# Mutating a minibinder against an Alistipes MalT-like TPR protein

The target was the MalT-like TPR region domain-containing protein from Alistipes.

Target sequence: MAANDTENTSCYDEMLAEVQALYDAGRDLEASEHADKLLGKMERQGLNDSLLYSEAMRLFGMAQYRMENYPMADGALRFAFETRNALGMGGDAVGIGILQTLSEIAILRDQPVEAASLLTLISQIIENNRTTFYRIENLTDERLIYIFS

Starting binder sequence: DKTPQEKIKEYLLEFIRELGIVIKLLSNPNITDDDKKEAEEHYDKMVDILKKLAKYGIPDIVEKLKQVLRPLRAAIDR

Folding the sequences together gives this model.
Amino acid sequence: MAANDTENTSCYDEMLAEVQALYDAGRDLEASEHADKLLGKMERQGLNDSLLYSEAMRLFGMAQYRMENYPMADGALRFAFETRNALGMGGDAVGIGILQTLSEIAILRDQPVEAASLLTLISQIIENNRTTFYRIENLTDERLIYIFS
Amino acid sequence: DKTPQEKIKEYLLEFIRELGIVIKLLSNPNITDDDKKEAEEHYDKMVDILKKLAKYGIPDIVEKLKQVLRPLRAAIDR
Repeated sequence: MAANDTENTSCYDEMLAEVQALYDAGRDLEASEHADKLLGKMERQGLNDSLLYSEAMRLFGMAQYRMENYPMADGALRFAFETRNALGMGGDAVGIGILQTLSEIAILRDQPVEAASLLTLISQIIENNRTTFYRIENLTDERLIYIFS
Repeated sequence: DKTPQEKIKEYLLEFIRELGIVIKLLSNPNITDDDKKEAEEHYDKMVDILKKLAKYGIPDIVEKLKQVLRPLRAAIDR
């Protein structure tokens, strides 16, 4: 049984692709149900910290978000982000996208201070990339001044 | 007529939507000059939204959103 499940882990990619296809088709309830089944299978295999698990959780959370199940979407997307971040991938386009959706959920849940904090985290991710680039180019103080108008 | 709280919510959601568009354009490794121009248009909408939000007595939120705009301006200018 355990060896058979290990030998079948390649099917998780196919199951995730089915979840993605249902989500892309706007079939949110089905996407959520298929994602939940996939998550359960991976949990029984101890794969809760994997990128594949994070991706299934993200799609589950996104489907829940479109169904306006905001507390569930929030929990799933936070887990997906935290897993991605633990893998060193929290600052990529998918991770930023999760933070953006979490900020929208915070607004829809009447938590605008939380939303602003999440948006600030996104800006820190973007600034870290810029800071690395500017170290190579030897920045000056005058290059840090911005004027809003 | 919408309440001030409803207007604030709508503006914040619009700000987040515009932010997502800017980030998506800037994350494209094959970004074109037309894409940069589009990103600037959406950035300008974010500035306009922030000016509107500044009138609602939410200075802590407005200050955080100003910090969001700084790295975006720099990234567009590249």

All structures and binding outcomes here are predictions from modeled interfaces, not measurements.

## I8T/P59D

Neither Ile8 in the binder's helix 1 nor Pro59 in its helix 3 made steady contact with the target. The mutant ranked higher than the starting design and became the reference, the design on which further mutations were made. Thr8 and Asp59 also stayed off the target, so contacts did not explain the gain.

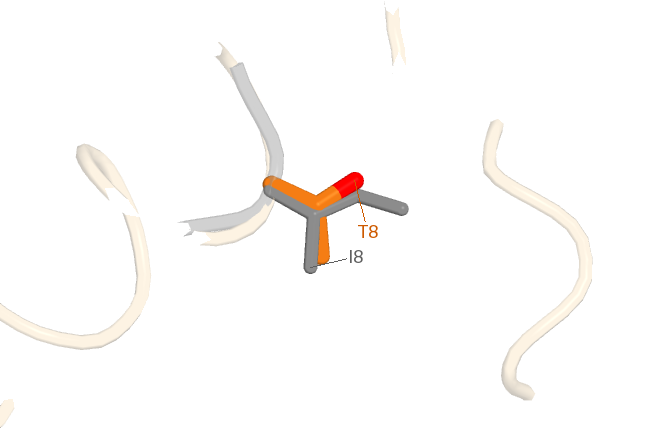
I8T, with the old binder overlaid on the new pose, the old side chain gray and the new one orange; target residues, elsewhere blue, are too distant to appear. Throughout, dashed lines are the polar contacts of just the one model drawn; the text follows the consensus of the predictions, so the two can differ.

## S27A/R78N

Binder Ser27 in helix 1 and Arg78 at the C-terminus had no lasting partners in the reference. The pair of mutations was predicted to be neutral and was not kept. Ala27 made no contact and Asn78 only grazed target Arg130, consistent with a largely unchanged interface.

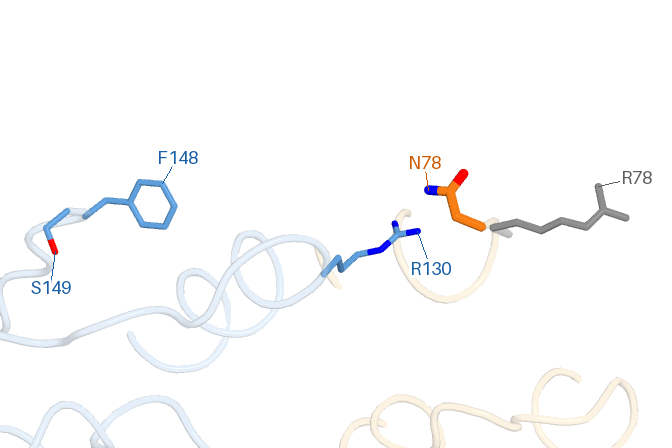
R78N with target Arg130, Phe148 and Ser149.

## L13Y/N30R

Leu13 in helix 1 lay against target Glu104, Ile107 and Leu108, while the binder's loop residue Asn30 was free. Predicted affinity decreased sharply. Tyr13 kept the same partners and Arg30 found none. Although contacts appeared elsewhere, binder Ile16 lost its packing and backbone hydrogen bond with target Gln100. The larger ring may have disturbed the seating of the helix.

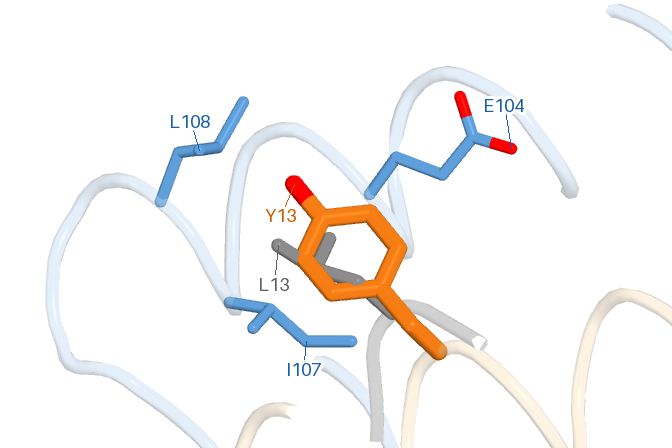
L13Y with target Glu104, Ile107 and Leu108.

## L12Y/I23K

In helix 1, Leu12 touched target Ile107, and Ile23 bridged target Ile96 and Ile126. The mutant ranked far lower. Tyr12 added packing and hydrogen bonds to the target backbone at Pro112 and Ala116, but the binder shifted and its Leu13 left target Leu108. Lys23 remained against both isoleucines, where a charge was probably costly.

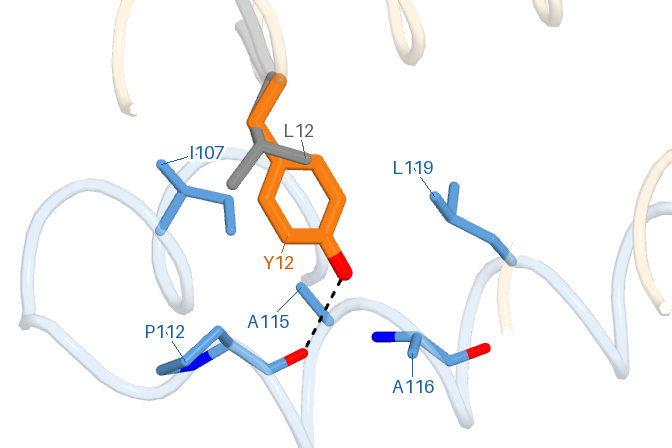
L12Y with target Ile107, Pro112, Ala115 and Ala116.

## K9D/A75V

Lys9 in helix 1 rested on target Ile107 and formed a salt bridge with target Asp110; Ala75 in helix 3 had no steady partner. The mutations were predicted to be strongly deleterious, and no reliable binding pose emerged. Aspartate plausibly replaced the attraction to Asp110 with repulsion.

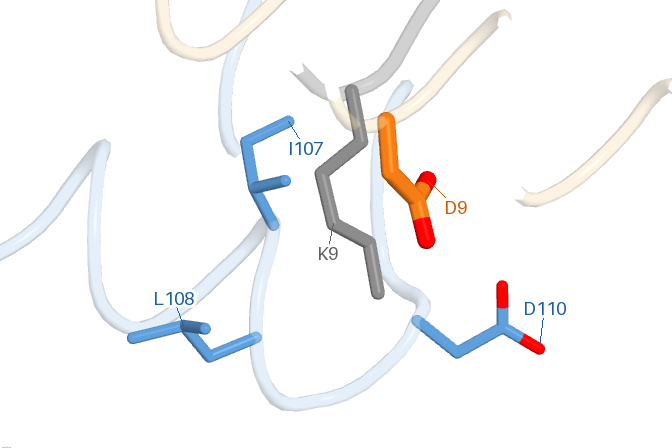
K9D with target Ile107, Leu108 and Asp110.

## L19W/K36I

Leu19 in helix 1 only brushed target Leu119, and Lys36 in helix 2 was outside the interface. The changes were expected to reduce affinity greatly. Trp19 reached target Gln100, Leu119 and Ile122, while Ile36 stayed clear. The pose moved, however, and binder Ile16, Ile23 and Pro71 each lost a partner, suggesting that the indole made room at their expense.

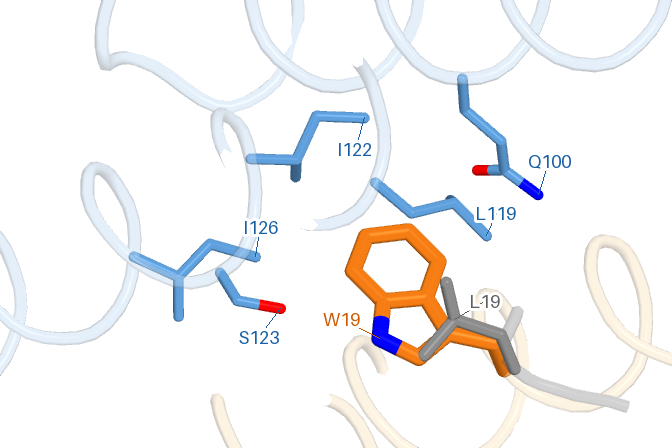
L19W with target Gln100, Leu119 and Ile122.

## L26Y/R78Y

Neither Leu26 in helix 1 nor the binder's terminal Arg78 engaged the target consistently. The mutant ranked lower. Tyr78 met target Tyr134, and Tyr26 found no partner. In the altered pose, binder Phe15 and Leu65 lost target Leu119 and Ala116, respectively, so a peripheral gain apparently failed to offset central losses.

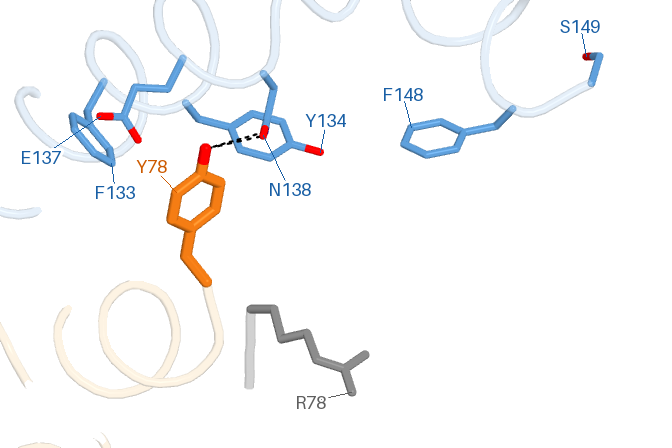
R78Y with target Phe133, Tyr134, Glu137 and Asn138.

## L13E/I31L

Binder Leu13 contacted target Glu104, Ile107 and Leu108, whereas Ile31, in a binder loop, had no partner. Predicted affinity decreased steeply, and the complex could not be modeled with confidence. A carboxylate would probably suit neither the hydrophobic pair nor acidic Glu104. Together with the tyrosine mutant, this suggested that position 13 favored a medium-sized aliphatic side chain.

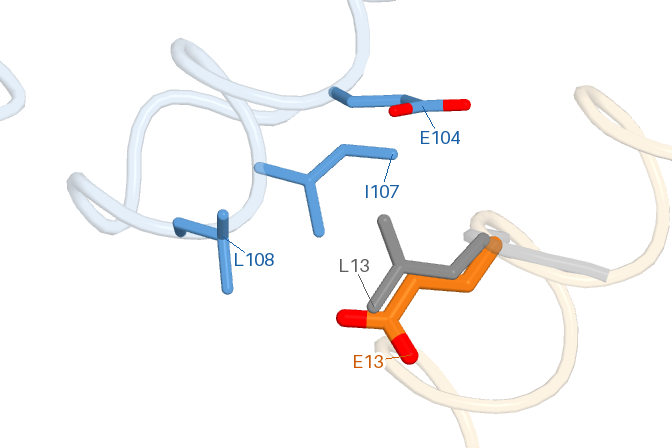
L13E with target Glu104, Ile107 and Leu108.

## S27E/R78S

Binder Ser27, late in helix 1, and the terminal Arg78 both lacked steady target contacts. These mutations were expected to enhance affinity, and the mutant became the reference, retaining I8T/P59D. Glu27 rested against target Ala93, while Ser78 stayed free. The longer side chain may have extended the interface, but its effect could not be separated from the removal of arginine.

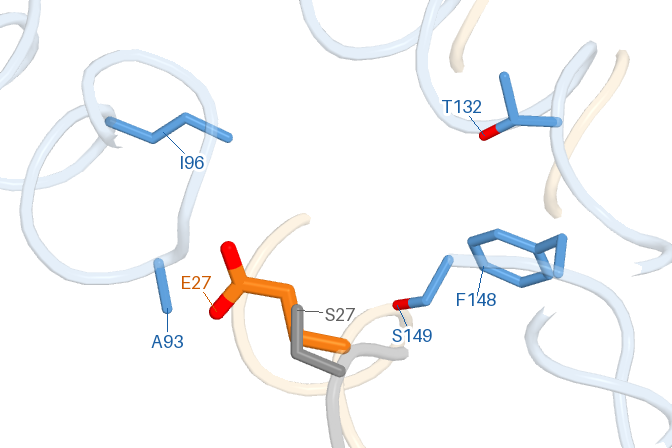
S27E with target Ala93, Ile96 and Thr132.

## K64R/A75V

In helix 3, Lys64 leaned on target Ala116 and Ala75 grazed target Arg130. The mutant ranked lower than the new reference. Arg64 kept its contact and added a hydrogen bond to target Ser117, and Val75 packed against Arg130, so the contacts did not account for the decline. Because a pose survived with A75V here, K9D seemed the likelier cause of the earlier loss of one.

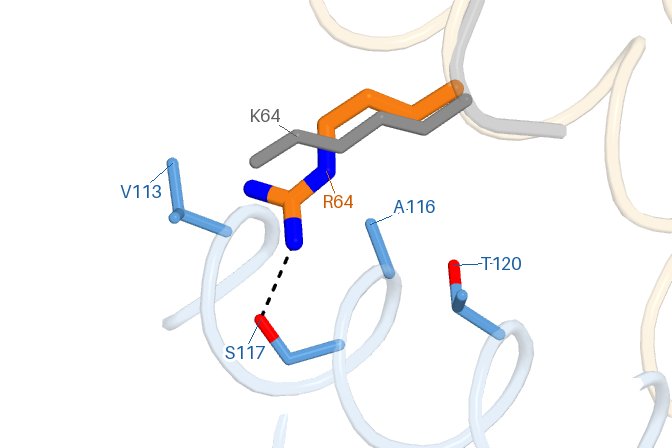
K64R with target Val113, Ala116, Ser117 and Thr120.

## E27I/V68Q

Binder Glu27 touched target Ala93, and Val68 in helix 3 sat against target Leu119 and Ser123. The pair was predicted to be highly deleterious. Ile27 retained its partner, while Gln68 stayed on Leu119 and hydrogen-bonded to Ser123. That bond may not have repaid the cost of stripping water from an amide, although losing Glu27 could also have mattered.

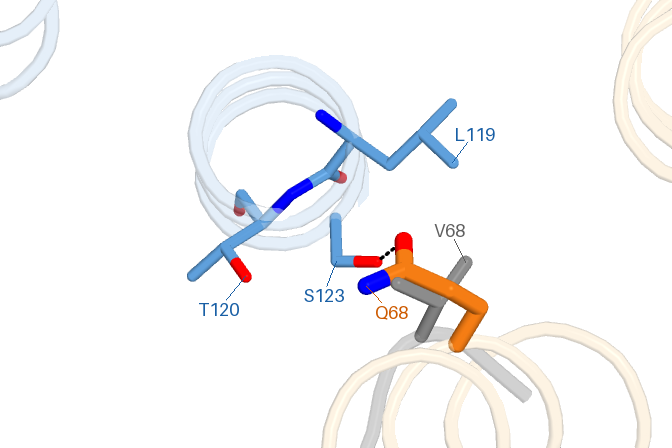
V68Q with target Leu119, Thr120 and Ser123.

## I23L/A74P

Binder Ile23 spanned target Ile96 and Ile126, and Ala74 in helix 3 lightly touched target Arg130. Predicted affinity decreased. Leu23 held only Ile126, and Pro74 had no steady contact. Leucine's different branching may have fitted less well, and proline, which lacks a backbone amide hydrogen, may have weakened the helix.

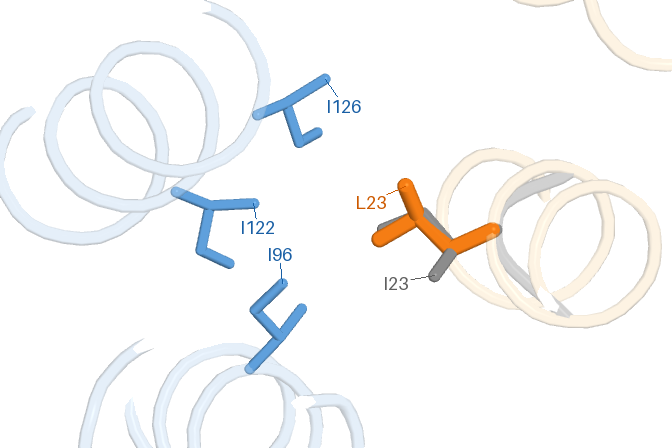
I23L with target Ile96, Ile122 and Ile126, the old binder overlaid on the new pose.

## P29V/V68E

The binder's loop residue Pro29 was free, while its Val68 contacted target Leu119 and Ser123. The mutant ranked much lower. Val29 remained free; Glu68 kept Leu119 and hydrogen-bonded to target Thr120 and Ser123, but binder Leu65 lost target Ala116. As with glutamine, a longer polar side chain seemed a poor substitute for compact valine, even with hydrogen-bond partners available.

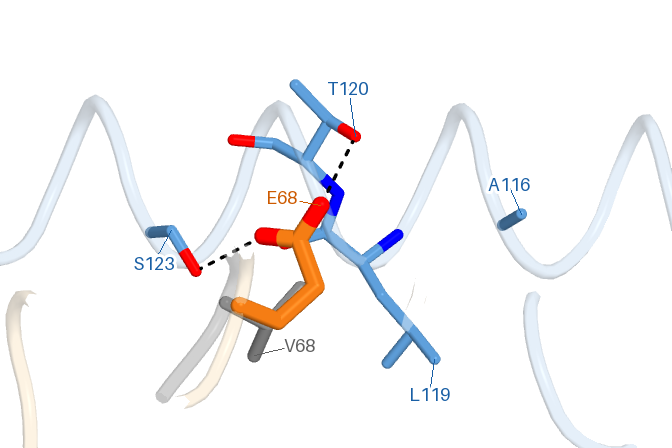
V68E with target Ala116, Leu119, Thr120 and Ser123.

## G20S/A75Q

Gly20 in helix 1 and Ala75 in helix 3 made only glancing contact with target Gln100 and Arg130, respectively. The mutations were expected to reduce affinity. Ser20 still just skimmed Gln100, Gln75 settled against Arg130, and binder Pro71 reached target Ile126 as the pose changed. These added contacts offered no clear reason for the result.

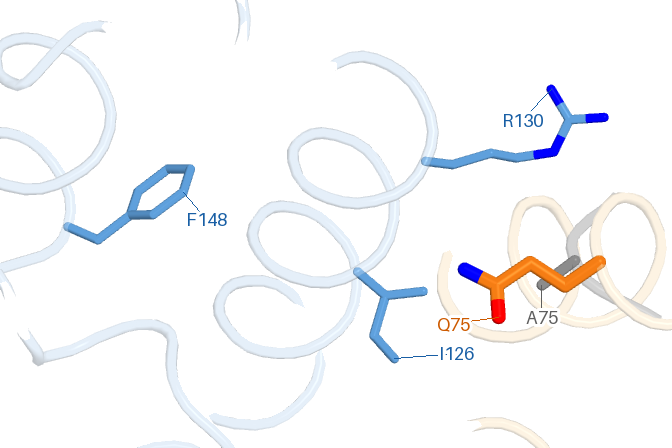
A75Q with target Ile126, Arg130 and Phe148.

## G20N/I23M

Binder Gly20 lay just within reach of target Gln100, and Ile23, a helical turn away, touched target Ile96 and Ile126. Predicted affinity decreased markedly. Asn20 pressed against Gln100 and Met23 kept both isoleucines, but the binder moved. Both mutants that enlarged position 20 shifted the pose, hinting at limited room there, though neither isolated that change.

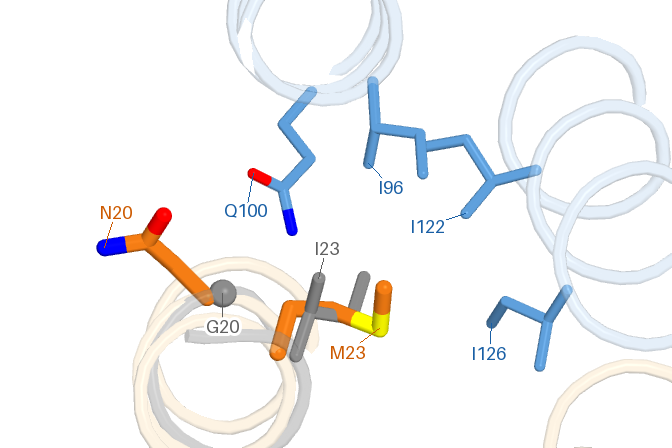
G20N/I23M with target Ile96, Gln100, Ile122 and Ile126.

## L26Y/L72R

Binder Leu26 had no steady partner, and Leu72 in helix 3 brushed target Ile126. The mutant ranked far lower. Tyr26 reached target Leu144, Arg72 made no lasting contact, and binder Pro71 left target Ser123 in a displaced pose. Arginine may have upset hydrophobic packing within the binder, although both mutants containing L26Y had shifted.

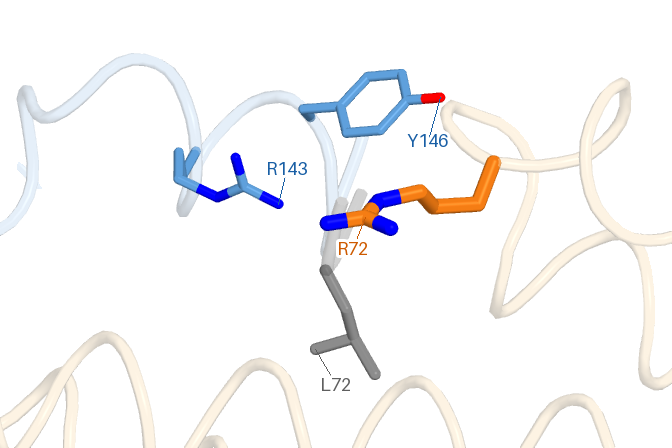
L72R with target Arg143 and Tyr146, the old binder overlaid on the new pose.

## F15D/L19V

Phe15 and Leu19 in helix 1 both faced target Leu119, the first closely and the second marginally. The changes were predicted to be severely deleterious. Neither Asp15 nor Val19 held the target. The binder repositioned, gaining contacts through Lys9 and Ile16 but losing some along helix 3. Removing the nonpolar cover from Leu119 was a likely cause.

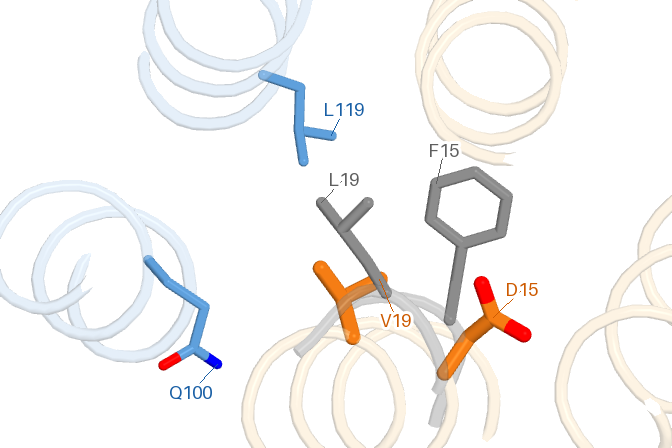
F15D/L19V with target Gln100 and Leu119.

## I61W/V68Q

In helix 3, Ile61 lay on target Pro112 and Val113, and Val68 on target Leu119 and Ser123. The pair was expected to reduce affinity substantially. Trp61 spread across target Ile107, Pro112, Ala115 and Ala116, and Gln68 hydrogen-bonded to the Leu119 backbone. The shifted binder gained a salt bridge from its Arg17 to target Glu104 but lost packing through its Phe15, Lys64 and Leu65. Tryptophan may have acted as a wedge, though V68Q had already appeared in a much lower-ranked mutant.

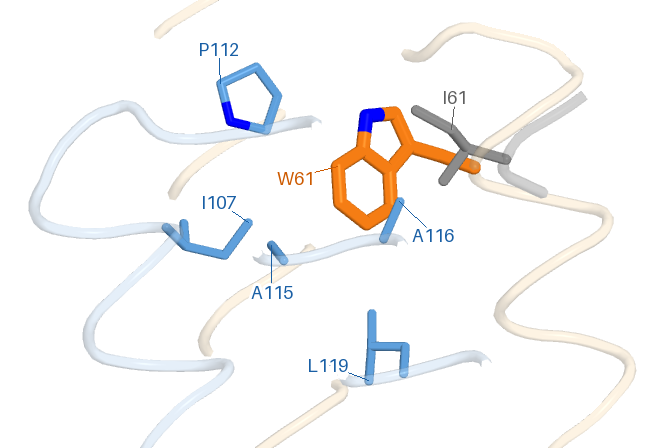
I61W with target Ile107, Pro112, Ala115 and Ala116, the old binder overlaid on the new pose.

## I61V/L65K

Binder Ile61 touched target Pro112 and Val113, while Leu65, a turn further along helix 3, covered target Ala116 and Leu119. Predicted affinity decreased greatly, and no dependable pose was found. Placing lysine on this nonpolar patch was probably the larger disruption, though shortening residue 61 may have contributed.

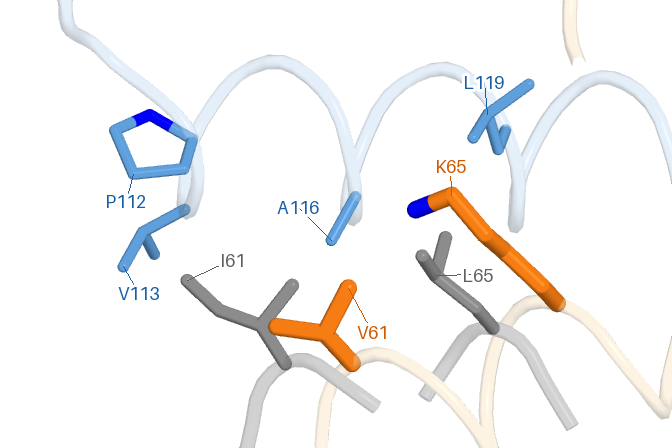
I61V/L65K with target Pro112, Val113, Ala116 and Leu119.

## I8T/S27E/P59D/R78S: the resulting design

The best design carried I8T/P59D and S27E/R78S. It ranked far higher than the starting binder, and its interface was predicted with confidence.

Final binder sequence: DKTPQEKTKEYLLEFIRELGIVIKLLENPNITDDDKKEAEEHYDKMVDILKKLAKYGIDDIVEKLKQVLRPLRAAIDS

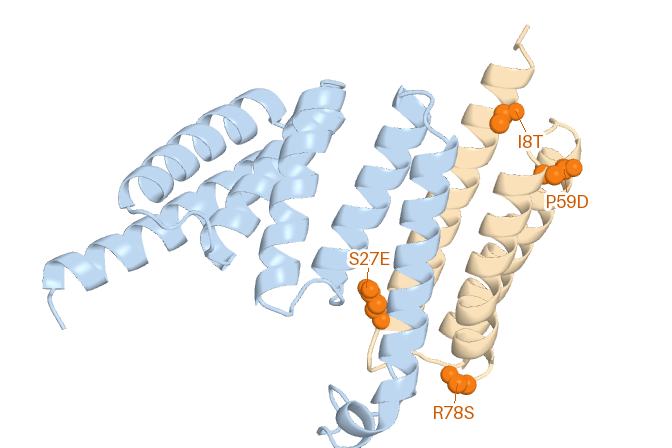
The final complex, with the target pale blue, the binder pale orange and the side chains of I8T/S27E/P59D/R78S as orange spheres.

## What the predictions favored

The predictions favored a closely fitted, mostly hydrophobic face built from binder helices 1 and 3. Because mutations came in pairs, preferences at single positions remained inferences.

On helix 1, the favored arrangement placed a positive Lys9 beside target Asp110, aliphatic Leu12 and Leu13 around target Ile107, and nonpolar Phe15 on target Leu119. Binder Ile16 lay across target Gln100, Ser103, Glu104 and Leu119, and the branched Ile23 between target Ile96 and Ile126, with glycine retained at position 20. On helix 3, aliphatic Ile61, Leu65 and compact Val68 followed the target from Pro112 to Ser123, supported by Lys64 on target Ala116 and Pro71 on target Ser123 and Glu127.

Both predicted gains left this core sequence intact, placed polar residues at or beyond its edge, including Glu27 against target Ala93, and made the binder more negative. The predictions disfavored charge reversal at binder position 9, charged or polar residues at 13, 15, 23, 65 and 68, and bulky aromatics at 12, 13, 19 and 61. Extra hydrogen bonds or contacts brought no predicted benefit when they displaced the existing packing.